# Design review: an antibody Fv against U2af large subunit A

The target is splicing factor U2af large subunit A from Noccaea caerulescens, and the chain shown may be only one domain of it. Proteins of this family help recognize pyrimidine-rich RNA near 3′ splice sites.

Target sequence: MHARRLHVSRLPPTASVLSLASFFNGAMLAVGGTTGAVVSVCIDFIKKYALVEMRTVEEAKAVMLLDGLSFEGYPVVVRRPRDFNHYAA

The binder is an antibody Fv. Numbering is sequential along each chain, not an antibody scheme.

Starting design: VH: QVQLVQSGAEVKKPGSSVKVSCKASGYNFLLSDIHWVRQAPGQGLEWMGWIIIFMGDAQYNEKFKGRVTITADKSTSTAYMELSSLRSEDTAVYYCARLQNYSNYWGQGTTVTVSS VL: DIQMTQSPSSLSASVGDRVTITCKASQNINNYLAWYQQKPGKAPKSLISSASTLQSGVPSRFSGSGSGTDFTLTISSLQPEDFATYFCQQRYTSRPTFGQGTKVEIK

Computed backbone of the complex, before any changes:
């Protein structure tokens, strides 16, 4: 079940595990969250997307708001994974 | 509803500065980019720069580098654009805009007239 | 910078006409293109996002198509309130660029 996972595309060539984690963690802190919101980041450098896993389902829902926000020169696309199940949360 | 409300029109002398405000409401201001775009009379739209609000990072069109400063006040949900060393060519309507993938909202515009 | 070129620069049309405006990008921008309508003295109003997605409150006579480098805005039956200037805008990268505009005038 992927209720805590997000598919992030439109990645700049400068994207890294650290820079994506910092961006998502910074956004969560800005809206009143706590440190450590990002559990893992896995980047596919060929297909230019990342899978980002958040600590909680609520945090995964919150980061959907980052869709279209500028990350290192690119307006990132934040979506649920293809096999996301709304009922498995 | 999303609103971007800008400060009123300004008449300025060459060599002076102008600071335009853009107050946001109806959405999560901290999770947005605010862009500044101007339009001279009879001309197209010209991008000046943007700020990523939660990061405080601003970036500028190099045409304006050294003359434009973009800032935000998170506590009042207000973005600012300051243009210095004004010339007559800076006479334009200045817009703030929230540009996202599916959601684009513009302020009403602020007319800045630079004349001696 | 990604250049956006619109054609035509202006056109004259009558109420009821089908109007087509094109926008060409200097590189592949996938579908990251928006269309705006602007009336004199007013801010741009968003019509279409992501090349073809109609914005809320925009009449269904407006439609957008295209991907890659070539994009089209179509007004199927022009109405009196549609006389305005239309702009395309890309945001394939975070820095937007705009077409020069297409003025639609009454014939």
């Amino acid at each position: 079940m992927h209720a805590r996972r997000l598919h992030v595309s439109r990645l700049p060539p400068t994207a890294s595990v650290l820079s994506l984690a910092s961006f998502f963690n910074g956004a969560m802190l800005a809206v009143g969250g706590t440190t450590g919101a990002v559990v893992s980041v896995c980047i596919d450098f060929i297909k230019k997307y990342a899978l980002v896993e958040m600590r909680t389902v609520e945090e995964a829902k919150a980061v959907m708001l980052l869709d279209g926000l500028s990350f290192e020169g690119y307006p990132v696309v934040v979506r649920r994974p293809r096999d996301f199940n709304h009922y498995a949360a | 509803q999303v609103q971007l409300v800008q400060s009123g029109a300004e008449v300025k002398k060459p060599g002076s500065s102008v600071k335009v405000s853009c107050k946001a409401s109806g959405y999560n201001f901290l999770l947005s980019d605010i862009h500044w775009v101007r339009q001279a009379p009879g001309q197209g739209l010209e991008w000046m720069g943007w700020i990523i609000i939660f990061m405080g990072d601003a970036q500028y069109n190099e045409k304006f580098k050294g003359r434009v400063t973009i800032t935000a006040d998170k506590s009042t949900s207000t973005a600012y654009m300051e243009l210095s060393s004004l010339r007559s060519e800076d006479t334009a309507v200045y817009y703030c805009a929230r540009l996202q993938n599916y959601s684009n909202y513009w302020g009403q515009g602020t007319t800045v007239t630079v004349s001696s | 910078d990604i250049q956006m070129t619109q054609s035509p620069s202006s056109l004259s049309a009558s109420v009821g006409d089908r109007v087509t405006i094109t926008c060409k990008a200097s590189q592949n921008i996938n579908n990251y293109l928006a269309w705006y309508q602007q009336k004199p003295g007013k801010a741009p109003k968003s019509l279409i996002s992501s090349a073809s997605t109609l914005q809320s409150g925009v009449p269904s006579r407006f439609s957008g198509s295209g991907s890659g480098t070539d994009f089209t805005l179509t007004i199927s039956s022009l109405q009196p309130e549609d006389f305005a200037t239309y702009f395309c805008q890309q945001r394939y990268t975070s820095r937007p660029t705009f077409g020069q505009g297409t003025k639609v005038e009454i014939k």

Every structure and binding outcome below is computed; none has been measured.

In the starting model, the heavy chain covers a greasy helical patch. Phe54 packs on target Phe23, Gly26, Ala27, Ala30 and Leu69, while Leu31 covers Ala27, Val31, Leu65 and Leu66. Heavy Asp33 hydrogen-bonds to target Ser70, and heavy Asn101 to target Asp67. The light chain holds the neighboring strand and loops: Arg91 and Ser94 bond around Gly68, Ser70 and Gly73, and Tyr32 and Tyr92 sit near Arg10. This design is the first incumbent.

## 1. Heavy N101H

This edit in CDR-H3 brings essentially no predicted change, so the incumbent stays. Asn101 bonds to target Asp67 and the Val76 backbone and packs on Gly68. His101 keeps the Val76 bond, adds one to the Gly68 backbone, and packs on Asp67, Gly68, Pro75 and Val77. Histidine is also polar, which may be why the swap is tolerated.

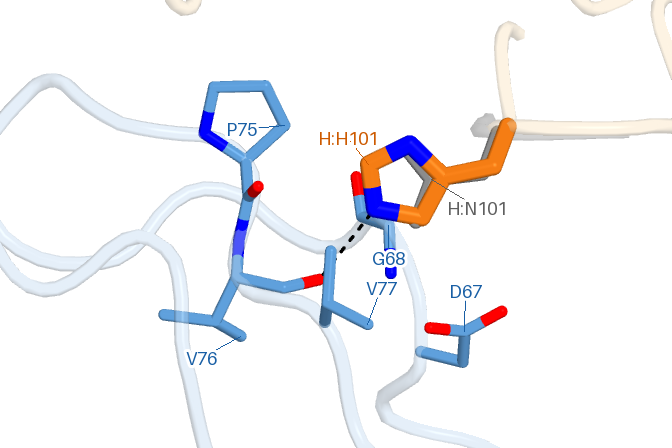
Heavy N101H near target Asp67, Gly68, Pro75, Val76 and Val77, with the old side chain gray, the new one orange and the target's residues blue. The close-ups each come from a single predicted structure, whose polar contacts are dashed; the text counts only contacts that most of the models share.

## 2. Heavy N101L/light Y92F/light S94Y

The triple mutant shows a large predicted loss, and the incumbent is kept. Before the edits, heavy Asn101 bonds to Asp67, the light Tyr92 backbone bonds to Arg10, and light Ser94 bonds to Ser70 and Gly73 in a tight loop contact. The mutant's modelled pose is too uncertain to say what replaces them, and the three edits cannot be separated.

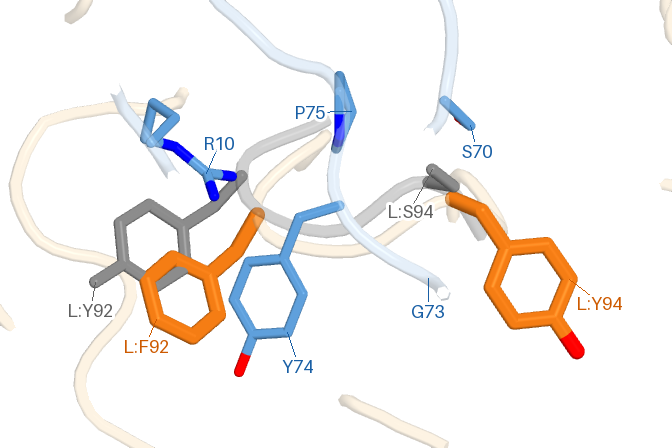
Light S94Y and Y92F beside target Arg10, Ser70, Gly73, Tyr74 and Pro75.

## 3. Heavy I52R/heavy F54M/light R91M

Together these edits are predicted to impair binding; none is carried forward. In CDR-H2, Arg52 trades packing on Ser70 for a bond to its backbone, and Met54 keeps only Ala27 and Ala30 of Phe54's five partners. Light Met91 loses Arg91's side-chain bonds to Gly68 and Ser70. Heavy Gln100 gains contacts with Asp67 and Gly68, evidently without making up the difference. Lost greasy cover at 54 is one plausible contributor.

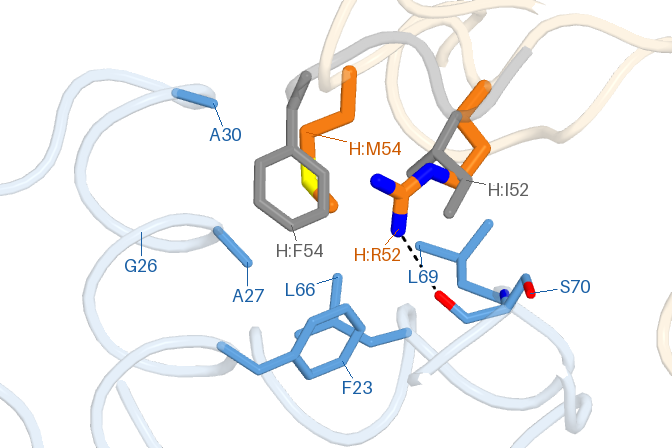
Heavy F54M and I52R near target Phe23, Gly26, Ala27, Ala30, Leu66, Leu69 and Ser70.

## 4. Heavy N28E/heavy S32Y/light Y92K

Predicted affinity is lower for this mutant, and the incumbent holds. The CDR-H1 edits add contacts: Glu28 packs on Val31, and Tyr32 bonds to the Leu65 backbone. In CDR-L3, however, Lys92 loses the backbone bond to Arg10 that Tyr92 makes. Placing a positive side chain near target Arg10 may contribute, though the edits are not tested singly.

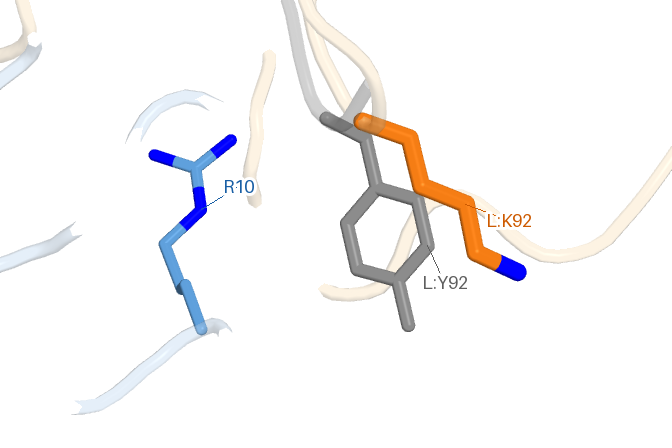
Light Y92K beside target Arg10.

## 5. Heavy S32D/heavy Y102P/light Y32W

The model ranks this combination below the incumbent, a plain loss, so all three edits are dropped. Light Trp32 keeps Tyr32's packing on Arg10 and adds Val77. Heavy Asp32 stays marginal near Leu69, and Pro102 has no steady target contact. Next door, unedited Asn101 loses its bonds to Asp67 and the Val76 backbone, which may outweigh the tryptophan's extra packing.

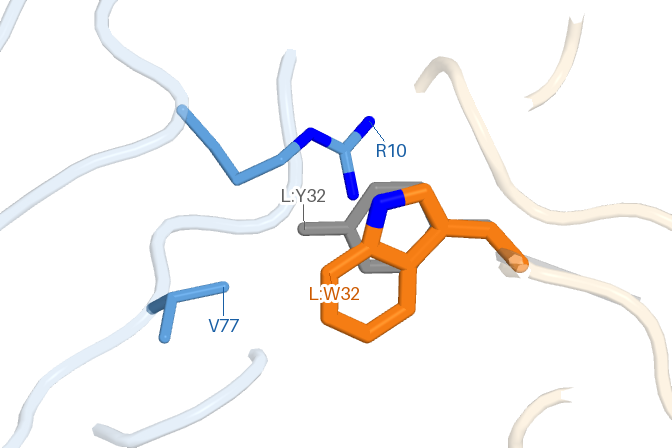
Light Y32W near target Arg10 and Val77.

## 6. Heavy L31D/heavy N101R/light Y32F

This mutant is predicted to destabilize the complex strongly; the incumbent remains. Leu31 starts out buried against Ala27, Val31, Leu65 and Leu66, a poor setting for a charged aspartate, which is a likely part of the problem. With no reliable modelled pose, the new contacts of Arg101 and light Phe32 cannot be read, nor the blame divided.

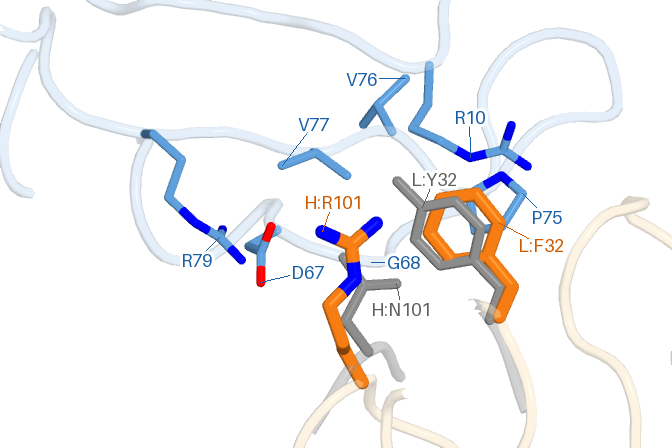
Heavy N101R and light Y32F, laid onto the earlier design's pose, near target Arg10, Asp67, Gly68, Pro75, Val76, Val77 and Arg79.

## 7. Heavy S32M/light T93V/light S94T

The triple mutant is inferior by the score, and nothing carries forward. Yet the contacts look largely intact: Val93 still packs on Tyr74, and Thr94 retains Ser94's hydrogen bonds while adding packing on Ser70. Heavy Met32 makes only marginal contacts, and neighboring Leu31 loses Leu65. These shifts do not clearly explain the result.

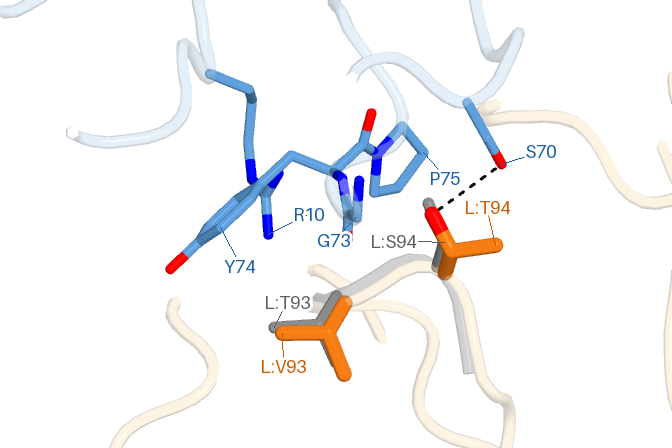
Light S94T and T93V near target Arg10, Ser70, Gly73, Tyr74 and Pro75.

## 8. Light S94T

Alone, this edit still gives a plain predicted loss, leaving the incumbent in place. Thr94 keeps the bonds to Ser70 and Gly73 and gains packing on Ser70, losing only the bond to the Tyr74 backbone. Both side chains carry a hydroxyl, so the added methyl may fit poorly in this tight loop contact. The edit could also account for some of the previous mutant's loss.

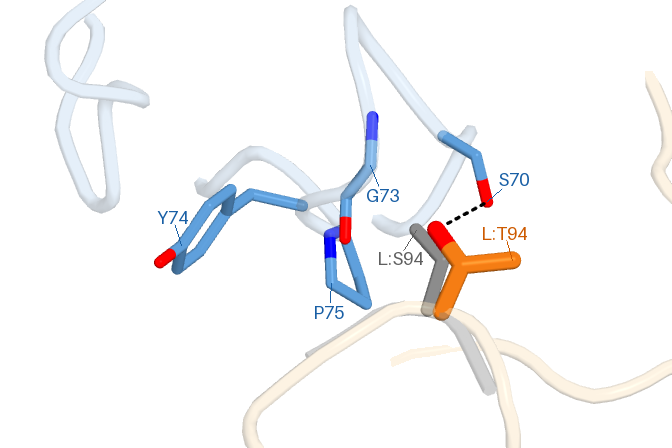
Light S94T beside target Ser70, Gly73, Tyr74 and Pro75.

## 9. Heavy L30R/heavy F54L/light T93E

A large predicted loss follows from this set, and the incumbent is unchanged. Leu54 packs only on Ala27, far less than Phe54 covers. Neighboring Ile52 and Met55 also lose their packing on Ser70 and Phe23. Arg30 gains Ala30, while light Glu93 gives up Tyr74. The smaller, non-aromatic side chain at 54 probably matters, but its share is not isolated.

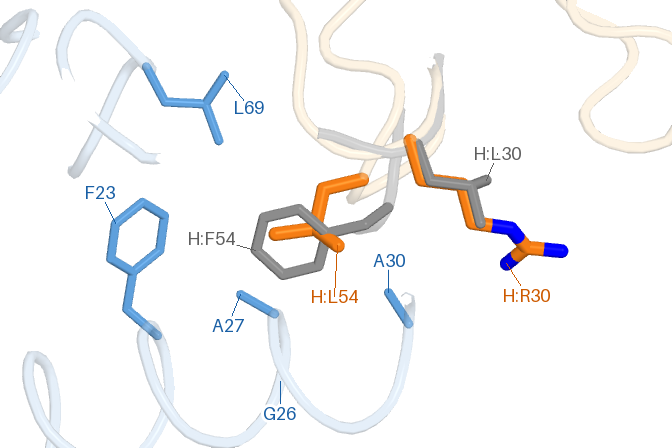
Heavy F54L and L30R near target Phe23, Gly26, Ala27, Ala30 and Leu69.

## 10. Heavy I52L/heavy M55L/heavy Y102R

This combination is predicted to improve binding and becomes the new incumbent, carrying all three edits. Leu52 moves its packing from Ser70 to Leu69, and unedited Leu30 now packs on Ala30. On the other side of the ledger, Leu55 has a weaker hold on Phe23 than Met55 had, and Arg102 sits close to like-charged target Arg79. The contacts do not fully explain the gain, and no single edit can claim it.

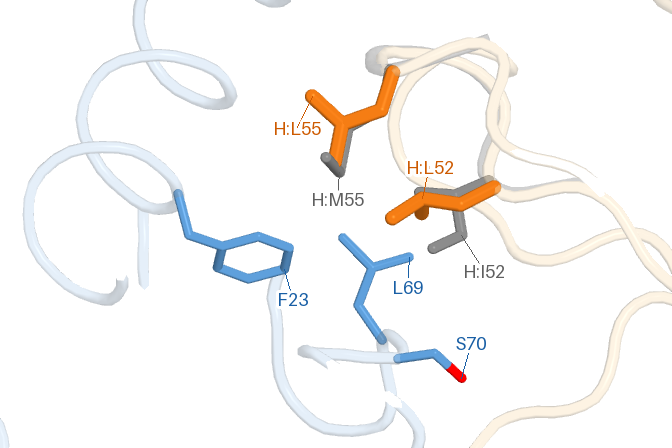
Heavy I52L and M55L near target Phe23, Leu69 and Ser70.

## 11. Heavy N101L

On the new background, this single edit costs a great deal of predicted affinity, so Asn101 stays. Here Asn101 bonds to Arg10, Asp67 and the Val76 backbone. Leu101 packs on Gly68 and Pro75 but makes none of those bonds, and Asp33 loses packing on Ser70. A greasy side chain cannot replace the polar bonding, the likeliest reason for the drop.

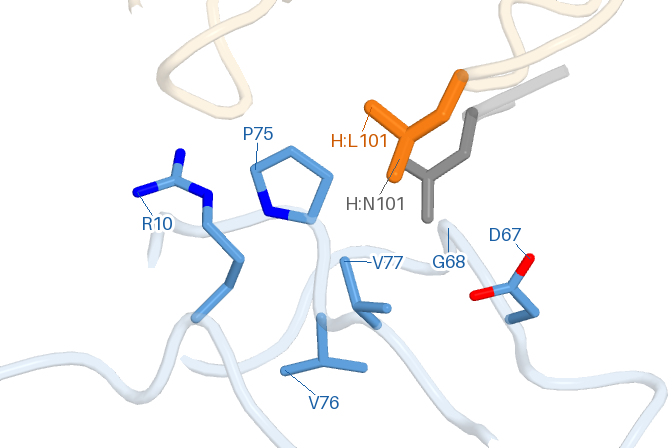
Heavy N101L near target Arg10, Asp67, Gly68, Pro75, Val76 and Val77.

## 12. Heavy R102S

Predicted binding is practically level after this edit, and the incumbent keeps Arg102. The arginine's only listed interaction is its unfavorable closeness to target Arg79; Ser102 has no steady target contact. Losing a side chain that makes no favorable contact would be expected to matter little.

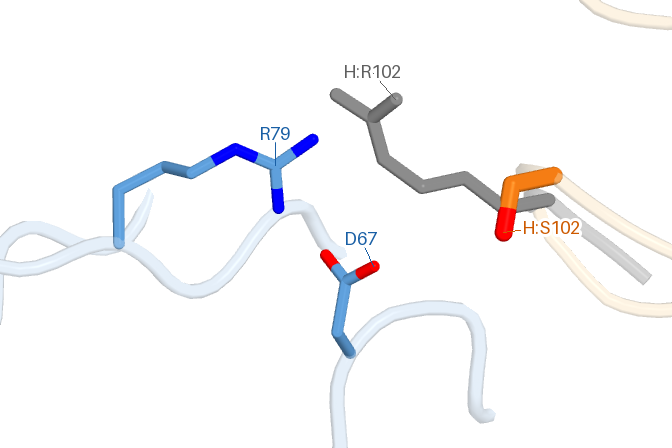
Heavy R102S near target Asp67 and Arg79.

## 13. Light S94V

Valine at this position is predicted to impair binding, and Ser94 is retained. Val94 packs on Ser70 and Gly73 and keeps the backbone-to-backbone bond with Gly73, but it loses every side-chain hydrogen bond. It has no hydroxyl to make them, which plausibly explains the loss.

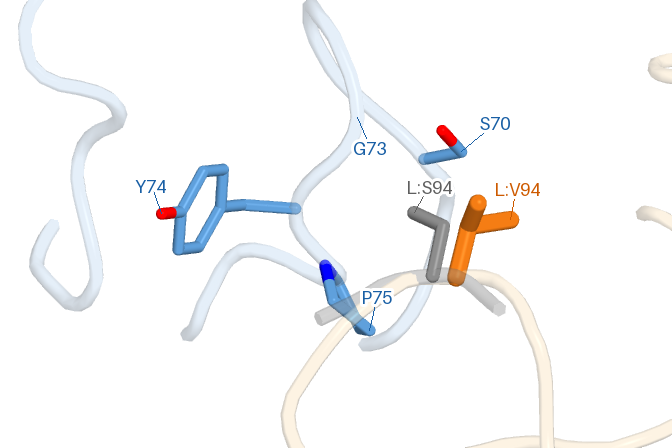
Light S94V beside target Ser70, Gly73, Tyr74 and Pro75.

## 14. Heavy F54I

This lone edit produces a large predicted loss; the incumbent keeps Phe54. Ile54 holds on to Ala27 and Ala30 but loses Phe23, Gly26 and Leu69. Leu55 picks up Gly26, while Leu30 and Leu31 lose packing on the helices. Isoleucine is smaller and not aromatic, so it probably fills this patch less well.

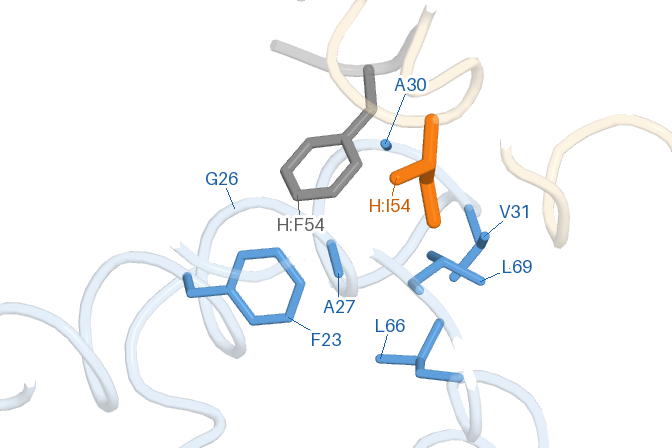
Heavy F54I near target Phe23, Gly26, Ala27, Ala30, Val31, Leu66 and Leu69.

## 15. Heavy N28W/heavy F54I/light R91N

The model again predicts a large loss, and the incumbent stands. Ile54 reaches Ala27, Ala30 and Val31 but not Phe23, a shortfall already costly by itself. Trp28 finds no steady contact. Light Asn91 keeps the backbone bond to Arg10 but loses Arg91's bond to Ser70 and packing on Pro75. Whether the edits at 28 and 91 add to the damage is unclear.

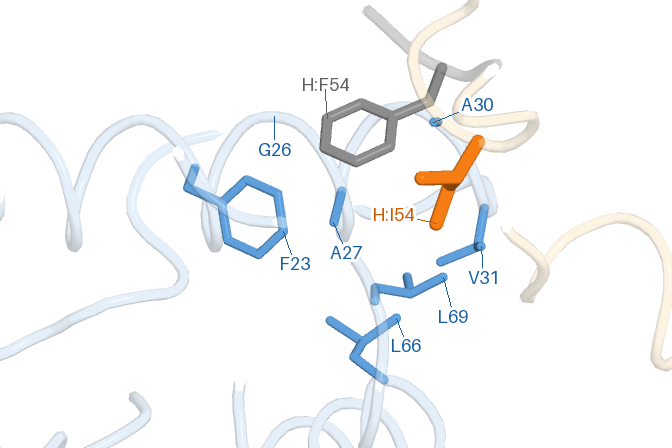
Heavy F54I, made alongside N28W and light R91N, near target Phe23, Gly26, Ala27, Ala30, Val31, Leu66 and Leu69.

## 16. Heavy D33E

Lengthening this acidic side chain is predicted to stabilize the complex, and the mutant becomes the incumbent. Glu33 keeps both hydrogen bonds to Ser70, though not the packing. CDR-H3 also resettles: Asn101 loses Asp67 and Gly68, Gln100 packs on Gly68 and Leu69, and Arg102 forms a salt bridge with target Asp67. That pairing of opposite charges may supply part of the gain.

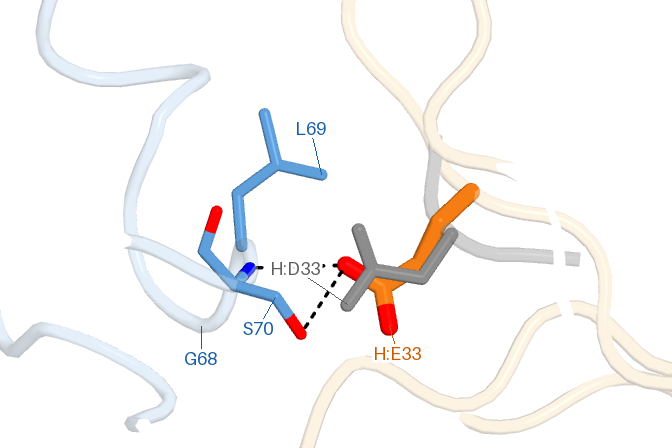
Heavy D33E near target Gly68, Leu69 and Ser70.

## The design that stands

The best design is the last incumbent, with heavy I52L, M55L, Y102R and D33E. Its predicted gain over the start is large, and its interface is modelled with confidence.

Final design: VH: QVQLVQSGAEVKKPGSSVKVSCKASGYNFLLSEIHWVRQAPGQGLEWMGWILIFLGDAQYNEKFKGRVTITADKSTSTAYMELSSLRSEDTAVYYCARLQNRSNYWGQGTTVTVSS VL: DIQMTQSPSSLSASVGDRVTITCKASQNINNYLAWYQQKPGKAPKSLISSASTLQSGVPSRFSGSGSGTDFTLTISSLQPEDFATYFCQQRYTSRPTFGQGTKVEIK

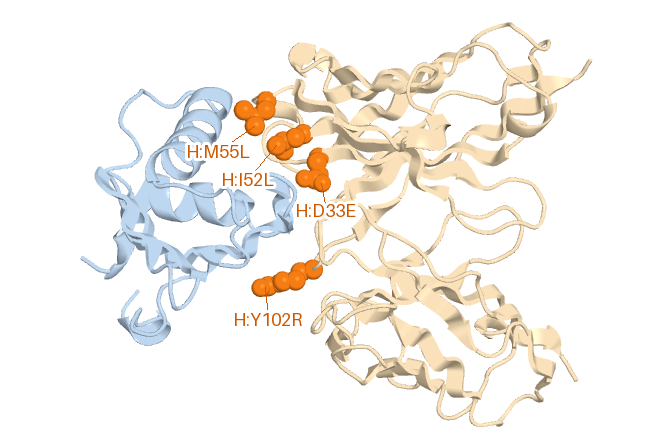
The whole final complex, with the target pale blue, the binder pale orange, and the side chains that differ from the start as orange spheres.

## What this target wants from a binder

The predictions favor a greasy heavy-chain surface over the target's helices. Position 54 is the clearest case: phenylalanine is preferred, isoleucine alone is costly, and methionine and leucine appear only in losing combinations. Leu31 also suits this patch; aspartate there was tried only within a failing set. Leucines at 52 and 55 belong to an improved combination, so their separate value is unknown.

Around Ser70, an acidic side chain at heavy 33 works well, with glutamate favored over aspartate. Light position 94 favors a small side chain with a hydroxyl: threonine and valine each lose alone. Light Arg91 bonds to Ser70 and the Gly68 backbone, but its replacements were never isolated.

Near Asp67, CDR-H3 should stay polar. At 101, histidine matches asparagine in the starting design, while leucine is costly in the later one. In the final model, Gln100 and Arg102 take over the Asp67 contacts, so the need for Asn101 deserves retesting. So does Arg102, which serine matched before Glu33 was present.

Near Arg10, light Tyr32 and Tyr92 remain sensible choices, though their alternatives came only in mixed sets. Above all, avoid shrinking Phe54, adding bulk or removing the hydroxyl at light 94, and putting a purely greasy side chain at heavy 101.